The binder, an antibody Fv, covered a surface of a bacterial type II toxin-antitoxin toxin of the RelE/ParE family formed by the N-terminal strand, the neighboring helices and the adjoining loops. All structures and effects described here were computed, and none was confirmed by experiment.

Target sequence: MAYEVVVQPSAARELRKLPREIRKRIGRKIDAPANDPRPPDAKVLQGSEGFLRVRAGDYRIVYTIREKTLLVLIVRIGHPREIYRKR

Starting design: VH: EVQLLESGGDLIQPGGSLRLSCAASGVTVENNGMSWVRQAPGKGLEWVSIIGLFGAEYYADSVKGRFTISRDNSKNTLYLQMHSLRAEDTAVYYCARSRSMLYMDVWGKGTTVTVSS VL: DIVMTQSPSFLSASVGDRVTITCRASQGISDNLAWYQQKPGKAPKLLIQAASTLQSGVPSRFSGSGSGTEFTLTISSLQPEDFATYYCQQYRRIPYTFGQGTKVEIK

Here is the predicted structure of the unmutated complex.
């Protein structure tokens, strides 16, 4: 069953600031959740909100899954130090 | 209302280069997966390439290294740059919007590429 | 690559007939299959996604079924505007692949 991937505006802005080749690498990781929203390297993000994260090089992609609508919502992309301070 | 309009198809010699364009309206190429699909005369459909939301590119093996998909978000336009063209690249080329990077729910009218001596 | 094989490649039918077209995948593709209609000189049009989900604006006489490796497109009562070529497409794995097509002609 295929999921639709939606990127929140804030995550899109973060991604657009990155060098083009890094954006492409992160994009390949974002595209992958459409078919497998819980890949083996996904980890539950510490906290209370049901967010997951996966890696793309030195960057982390934080997302949540809405099973009823088959939606993967990308909420944050960033360096580990910055992204893990989200509360 | 979503519309896609291809252009740039031409008659060209083997080994030549050509760039196809796909102008979009009613949808943004930035926020959608966008694909090229081709159809040789009298033949079936062949998937060629897709570009993802943030620039990841995927290609059929038959065109890898020769074709490049790209987009210009400021012009809301998708491109297919073709190099080292061969007779077997002769086809109508369609651009399409791909839902979730998967299936094509909106198609352009097509532009014809003919590769002949 | 996942090879998609349609059957039949060609059929002749009359208005009002029930038409069935099958599509077989060389590997399991779950429900990741789309059906397209193409009339001569026109672009393809999406009919069905996820094997059975009818696209908005597509007449209810069209239906799809199947999962895994075997899929069916059915037209319950063929209309004059349904004479066209039909393609299945898997979207389980890149490269995406189409069946060779089924041409439906008037008898």
């Amino acid at each position: 069953m295929a999921y639709e991937v939606v990127v929140q505006p804030s995550a899109a802005r973060e991604l657009r600031k990155l060098p083009r080749e890094i954006r492409k690498r992160i994009g390949r990781k974002i595209d992958a959740p459409a078919n497998d929203p819980r890949p083996p390297d996904a980890k539950v993000l510490q906290g209370s909100e049901g967010f997951l994260r996966v890696r793309a090089g030195d960057y982390r992609i934080v997302y949540t899954i809405r099973e009823k609508t088959l939606l993967v919502l990308i909420v944050r992309i960033g360096h580990p130090r910055e992204i893990y301070r989200k509360r | 209302e979503v519309q896609l309009l291809e252009s740039g198809g031409d008659l060209i010699q083997p080994g030549g280069s050509l760039r196809l364009s796909c102008a979009a309206s009613g949808v943004t190429v930035e926020n959608n997966g966008m694909s090229w699909v081709r159809q040789a005369p009298g033949k079936g459909l062949e998937w060629v390439s897709i570009i993802g939301l943030f620039g990841a590119e995927y290609y059929a093996d038959s065109v890898k290294g020769r074709f490049t998909i790209s987009r210009d978000n400021s012009k809301n336009t998708l491109y297919l740059q073709m190099h080292s063209l061969r007779a077997e690249d002769t086809a109508v080329y369609y651009c399409a919007r791909s839902r979730s990077m998967l299936y094509m729910d909106v198609w352009g009218k097509g532009t014809t590429v003919t590769v002949s001596s | 690559d996942i090879v998609m094989t349609q059957s039949p490649s060609f059929l002749s039918a009359s208005v009002g007939d029930r038409v069935t077209i099958t599509c077989r995948a060389s590997q399991g593709i779950s429900d990741n299959l789309a059906w397209y209609q193409q009339k001569p000189g026109k672009a393809p049009k999406l009919l069905i996604q996820a094997a059975s989900t009818l696209q908005s604006g597509v007449p209810s006489r069209f239906s799809g079924s199947g999962s895994g490796t075997e899929f069916t497109l059915t037209i319950s009562s063929l209309q004059p505007e349904d004479f066209a070529t039909y393609y299945c497409q898997q979207y389980r794995r890149i490269p995406y692949t189409f069946g060779q097509g089924t041409k439906v002609e008037i008898k």

Heavy- and light-chain residues carry the prefixes H: and L: and are numbered sequentially along each chain; unprefixed residues belong to the target. In the starting model, H:Phe54 lay against Val7, Ala12, Leu15 and Ile30, and H:Tyr58 hydrogen bonded to Asp31. Salt bridges joined H:Glu30 to Arg16, H:Glu57 to Lys24 and H:Arg99 to Glu4. Each variant was built on and compared with the reference, the best design up to that point.

Variant 1, H:p.Gly52His, was computed to be unfavorable. This CDR-H2 glycine had only grazed Asp31, and with histidine the complex could not be modelled reliably. An imidazole ring may have been too large for a site that previously held no side chain.

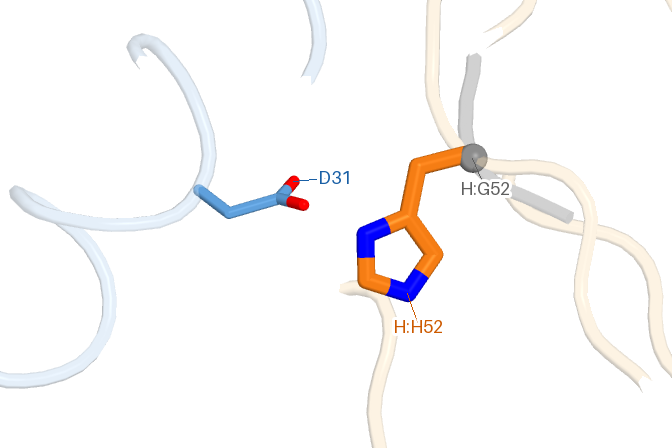
H:p.Gly52His near Asp31, with the old side chain in gray, the new one in orange and target residues in blue, as in the other close-ups. Throughout, dashed lines are the polar contacts of just the one model drawn; the discussion ignores those that don't recur across predictions.

Variant 2 combined H:p.Gly55Ser/H:p.Ser100Tyr/L:p.Asn32His and was also computed to be unfavorable. H:Ser100 had rested against Glu4, while H:Gly55 had brushed Lys24 and L:Asn32 had brushed Met1 and Ala2. Every mutation added bulk close to the target, but no dependable binding arrangement emerged and none could be singled out.

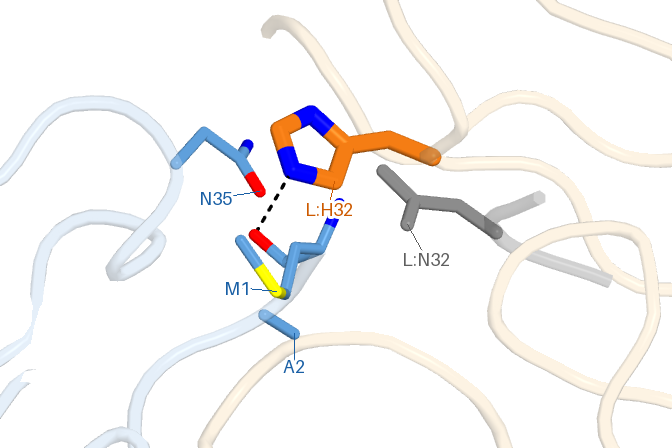
L:p.Asn32His with Met1, Ala2 and Asn35.

For variant 3, H:p.Phe54Tyr/H:p.Ser100Arg/H:p.Met101Leu, the computed effect was unfavorable. The mutations added a hydroxyl to the ring facing the hydrophobic patch around Leu15, placed a long cation beside Glu4 and put a branched side chain where methionine had met Asp31. Despite the apparent charge match with Glu4, the binder's placement became uncertain, and the cause was unresolved.

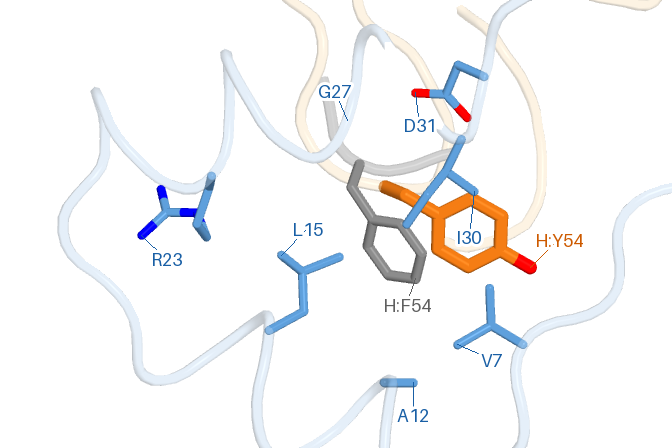
H:p.Phe54Tyr among Val7, Ala12, Leu15, Arg23, Gly27, Ile30 and Asp31.

Variant 4, H:p.Tyr58Lys/H:p.Arg99His/H:p.Met101Thr, was computed to be unfavorable and gave no reliable complex. It replaced the tyrosine and methionine that contacted Asp31, along with the arginine paired with Glu4. Histidine, being shorter and mostly uncharged, was unlikely to sustain that salt bridge, although its own contribution was not isolated.

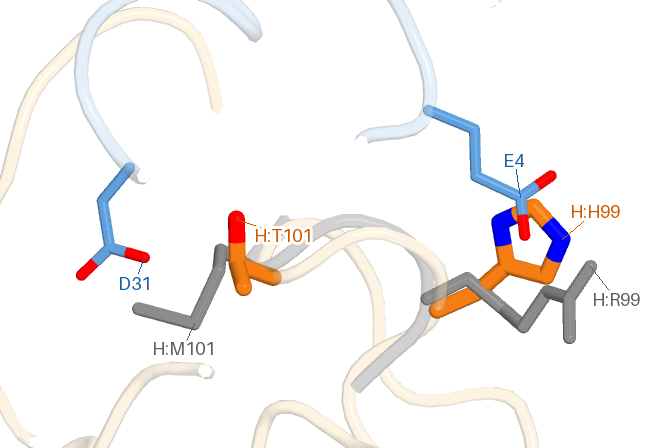
H:p.Arg99His/H:p.Met101Thr with Glu4 and Asp31, the variant superposed on the earlier design's pose.

Variant 5, L:p.Tyr96Lys, was computed to be strongly favorable and became the reference. Neither side chain at this CDR-L3 position contacted the target consistently. The differences appeared in CDR-H2, where H:Phe54 left Ala12 and gained Ile26 and Gly27, and H:Ala56 shifted from Arg28 to Gly27. Because this part of CDR-L3 usually lies against the heavy chain, the mutation may have altered how the loops were presented; direct contacts did not explain the gain.

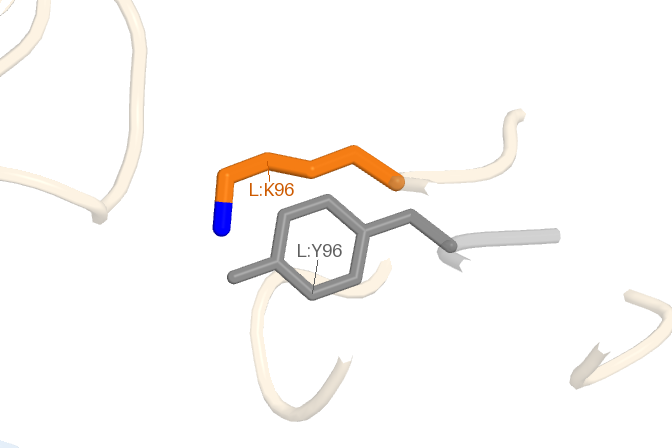
L:p.Tyr96Lys, with no target residue near enough to be drawn.

In variant 6, H:p.Met101Phe was computed to be strongly unfavorable. The ring retained methionine's contact with Asp31 and extended to Ala32 and Pro33. However, H:Tyr58 lost both its hydrogen bond and its packing with Asp31, and H:Ser100 parted from Val5. The rigid ring apparently gained its wider footprint by displacing more useful neighboring interactions.

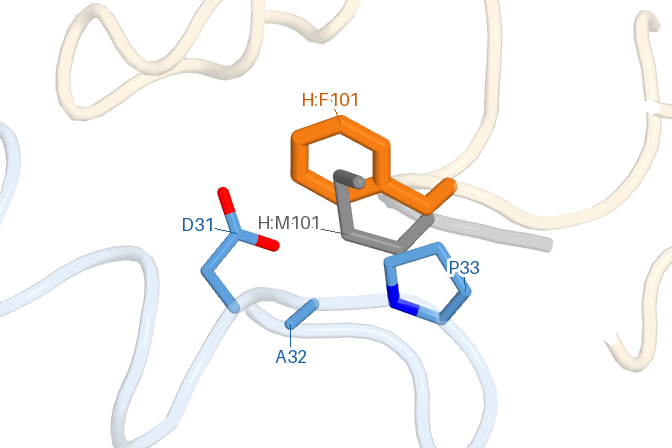
H:p.Met101Phe beside Asp31, Ala32 and Pro33.

Variant 7 carried H:p.Tyr58Arg alone, with a strongly unfavorable computed effect. Tyrosine had both rested on Asp31 and hydrogen bonded to it, whereas arginine left the binder without a well-defined position. Although arginine can pair with aspartate, the site seemed to require the shape and hydroxyl placement of tyrosine, and nearby Arg28 may have repelled a cation.

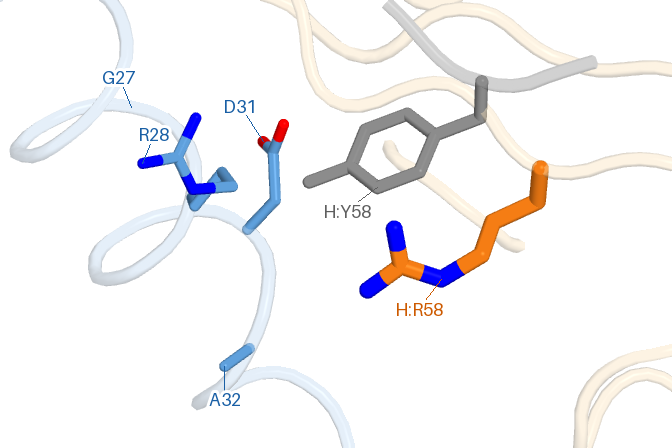
H:p.Tyr58Arg with Gly27, Arg28, Asp31 and Ala32.

Variant 8, H:p.Asn31Asp/H:p.Phe54Gln/L:p.Ser30Arg, was computed to be strongly unfavorable. H:Asn31 had made no persistent contact, H:Phe54 had covered Val7, Leu15, Ile26, Gly27 and Ile30, and L:Ser30 had hydrogen bonded to the Met1 backbone. The variant removed the ring and the serine hydroxyl while introducing new charges. No trustworthy complex was obtained, so these effects could not be separated.

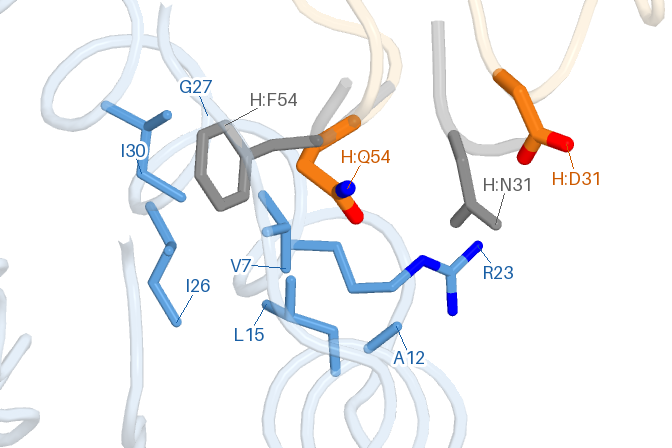
H:p.Phe54Gln/H:p.Asn31Asp with Val7, Ala12, Leu15, Arg23, Ile26, Gly27 and Ile30.

L:p.Ile94Arg, in variant 9, was likewise computed to be strongly unfavorable. Neither residue engaged the target steadily. Elsewhere, H:Ala56 regained Arg28, but packing was lost between H:Phe54 and Ile26, H:Arg99 and Glu4, and H:Ser100 and Val5. The CDR-L3 mutation thus seemed to act indirectly, loosening the fit of CDR-H3 along the strand.

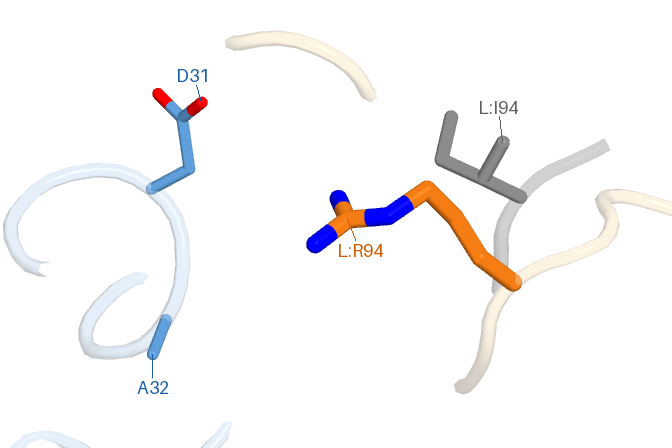
L:p.Ile94Arg with Asp31 and Ala32.

Variant 10, H:p.Leu53Tyr, was computed to be essentially neutral, and the reference was retained. Leucine had contacted Val5, while the larger tyrosine reached Val7 and Leu15. Meanwhile, H:Arg99 and H:Leu102 no longer packed against Glu4, nor H:Ser100 against Val5. Coverage of the hydrophobic patch appeared to offset the losses on the strand.

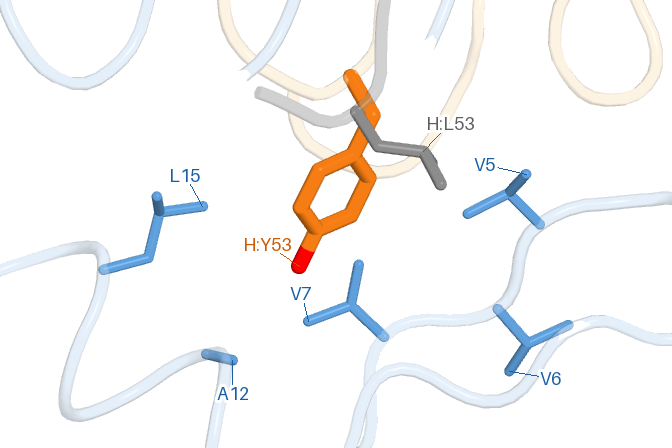
H:p.Leu53Tyr with Val5, Val6, Val7, Ala12 and Leu15.

The combination in variant 11, H:p.Tyr58Lys/H:p.Leu102Arg/L:p.Tyr91Val, was computed to be strongly unfavorable and could not be docked with confidence. H:Leu102 had lain against Ala2 and Glu4, and L:Tyr91 had just reached Ala2. Loss of the H:Tyr58 interaction with Asp31 was a plausible cause, given variant 7, but the other mutations may have contributed.

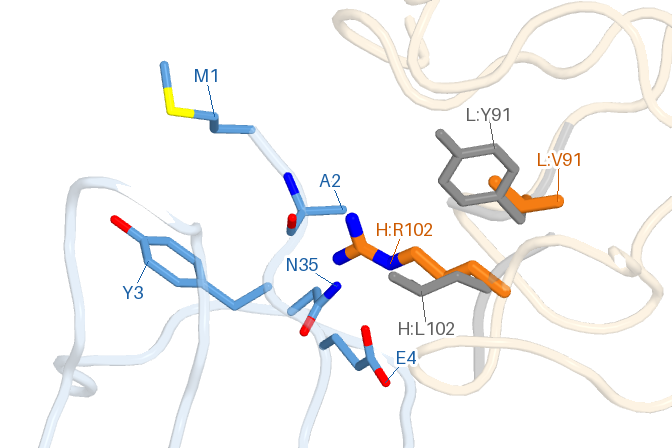
H:p.Leu102Arg/L:p.Tyr91Val with Met1, Ala2, Tyr3, Glu4 and Asn35, the variant superposed on the earlier design's pose.

Variant 12 introduced H:p.Glu57Gln, which was computed to be strongly unfavorable. Glutamate had formed a salt bridge with Lys24 and a backbone hydrogen bond with Arg28; the neutral glutamine made no lasting contact. CDR-H2 settled differently, with H:Leu53, H:Phe54 and H:Gly55 forming backbone hydrogen bonds to Asp31, while H:Tyr58 lost its bond to that residue. H:Phe54 also left Ile26, and H:Ala56 left Gly27. The negative charge had probably helped align the loop on this basic stretch of helix.

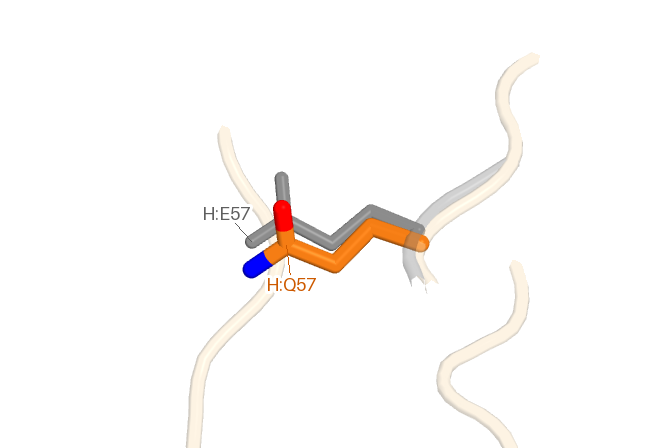
H:p.Glu57Gln, with the old binder superposed on the new pose and no target residue close enough to be drawn.

For variant 13, H:p.Gly52Asp/H:p.Tyr58Met/L:p.Ile94Pro, the computed effect was strongly unfavorable. It placed a carboxylate near the like-charged Asp31, removed the hydroxyl bonded to that residue and put a proline at a CDR-L3 position without steady target contact. Any of these could have accounted for the lack of a reliable complex.

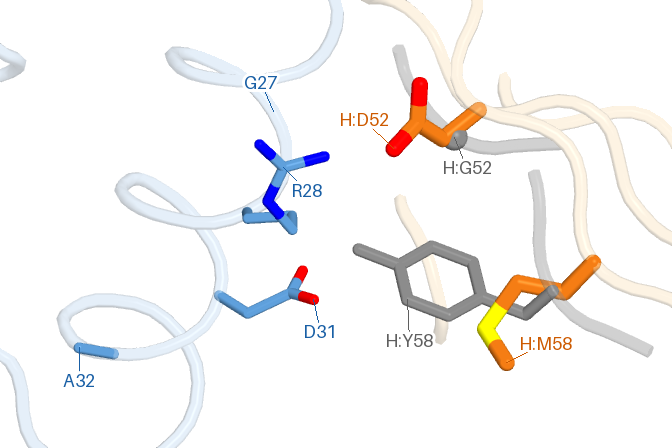
H:p.Tyr58Met/H:p.Gly52Asp with Gly27, Arg28, Asp31 and Ala32.

Variant 14, H:p.Ala56Val, was computed to be favorable and became the reference, retaining L:Lys96. Alanine had contacted only Gly27, whereas valine spanned Lys24, Gly27 and Arg28, although H:Phe54 lost Val7. Glycine leaves a shallow hollow on a helix, and the additional methyl groups probably filled it while meeting the aliphatic stems of the flanking basic residues.

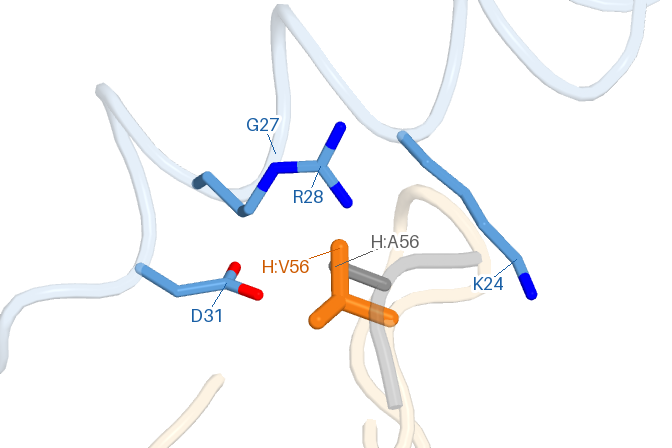
H:p.Ala56Val with Lys24, Gly27, Arg28 and Asp31.

Variant 15 applied H:p.Asn31Asp/H:p.Phe54Gln/L:p.Ser30Arg to the new reference and was again computed to be strongly unfavorable. Here H:Phe54 had contacted Leu15, Ile26, Gly27, Ile30 and Ile74, and L:Ser30 had still bonded to the Met1 backbone. The complex was once more poorly defined, so H:Val56 did not rescue this combination.

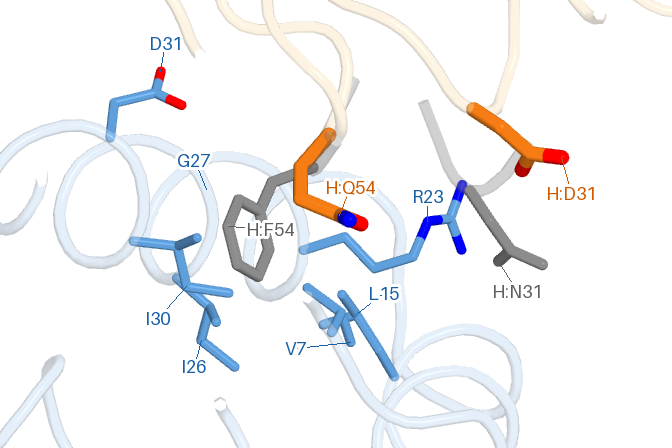
H:p.Phe54Gln/H:p.Asn31Asp with Val7, Leu15, Arg23, Ile26, Gly27, Ile30 and Asp31.

Variant 16, H:p.Glu30Asp/H:p.Leu53Phe/L:p.Tyr91Phe, was computed to be strongly unfavorable. The shorter aspartate lost the salt bridge and packing that H:Glu30 had made with Arg16. H:Phe53 exchanged Val5 for Val7 and Leu15, L:Phe91 settled against Ala2, and H:Ser100 lost Val5. Since a similar exchange at H:53 had been neutral in variant 10, the lost Arg16 interaction was a plausible, though unproven, contributor.

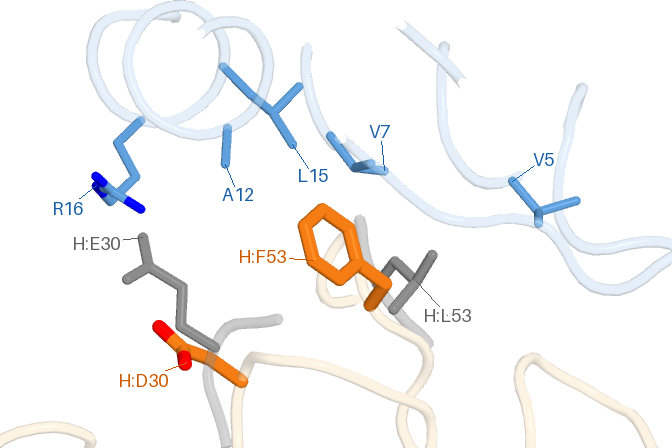
H:p.Leu53Phe/H:p.Glu30Asp with Val5, Val7, Ala12, Leu15 and Arg16.

In variant 17, H:p.Phe54Gln/H:p.Ser98His/L:p.Arg92Asn was computed to be favorable and became the reference. H:Gln54 covered less of the hydrophobic patch than phenylalanine, contacting Val7 and Leu15, while H:Leu53 took over Ile30 and gained a backbone hydrogen bond to Asp31. L:Asn92 hydrogen bonded to Asn35, where arginine had leaned on Ala34, and H:98 had no steady contact before or after. H:Tyr58 gained Arg28, but H:Val56 left Lys24 and the salt bridges to Arg16 and Lys24 disappeared. No mutation could be credited alone. Glutamine at H:54 was evidently tolerated here, suggesting that the results of variants 8 and 15 depended on the accompanying mutations.

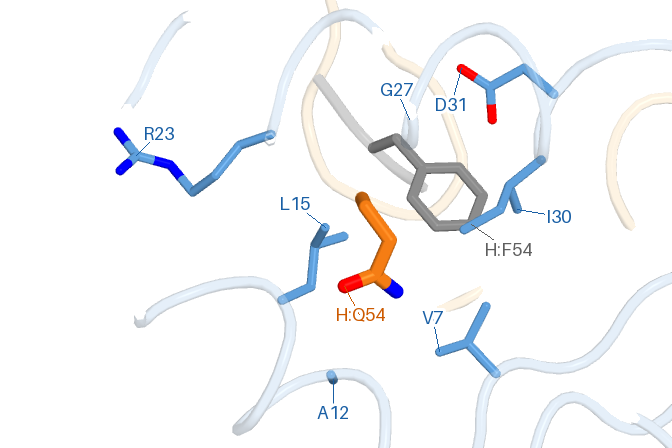
H:p.Phe54Gln among Val7, Ala12, Leu15, Arg23, Gly27, Ile30 and Asp31.

Variant 17 was the best design overall. It carried H:p.Phe54Gln/H:p.Ala56Val/H:p.Ser98His/L:p.Arg92Asn/L:p.Tyr96Lys, had a confidently modelled interface and was computed to be strongly favorable relative to the start.

Final design: VH: EVQLLESGGDLIQPGGSLRLSCAASGVTVENNGMSWVRQAPGKGLEWVSIIGLQGVEYYADSVKGRFTISRDNSKNTLYLQMHSLRAEDTAVYYCARHRSMLYMDVWGKGTTVTVSS VL: DIVMTQSPSFLSASVGDRVTITCRASQGISDNLAWYQQKPGKAPKLLIQAASTLQSGVPSRFSGSGSGTEFTLTISSLQPEDFATYYCQQYNRIPKTFGQGTKVEIK

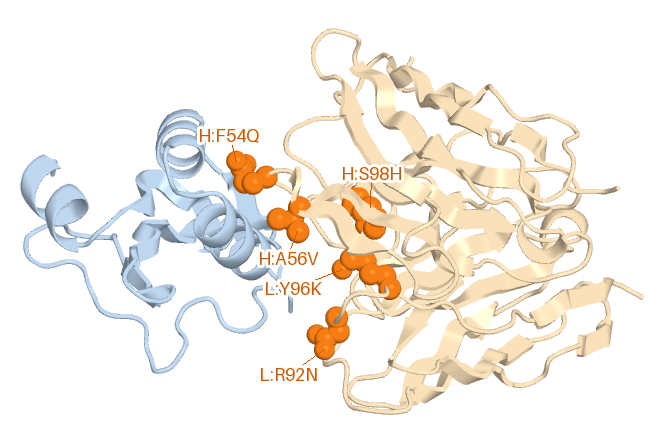
The final complex, with the target in pale blue, the binder in pale orange and side chains that differ from the start as orange spheres.

Overall, the predictions favored a binder that gripped both Asp31 on the helix and Glu4 on the strand. Asp31 was best served by tyrosine at H:58 and flexible methionine at H:101. Glu4 was held by a salt bridge from H:Arg99, flanked by H:Leu102 and the small H:Ser100, which also hydrogen bonded to the Val5 backbone. The hydrophobic patch of Val5, Val7, Leu15 and Ile30 accepted leucine or tyrosine at H:53 and phenylalanine or, in one context, glutamine at H:54, while Gly27 suited a compact valine at H:56. At the edge, the predictions favored small polar groups, with L:Asp31 bonding to the Met1 backbone and L:Asn32 and L:Asn92 to Asn35. Lysine at L:96 was strongly preferred to tyrosine despite making no steady contact.

The predictions argued against replacing H:Gly52 or H:Tyr58, placing a rigid ring at H:101, introducing arginine at L:94 or neutralizing H:Glu57, even though the final model lacked its salt bridge. Added bulk or an apparently complementary charge was not enough, and additional contacts were favored only when the existing hold on Asp31 and Glu4 was preserved.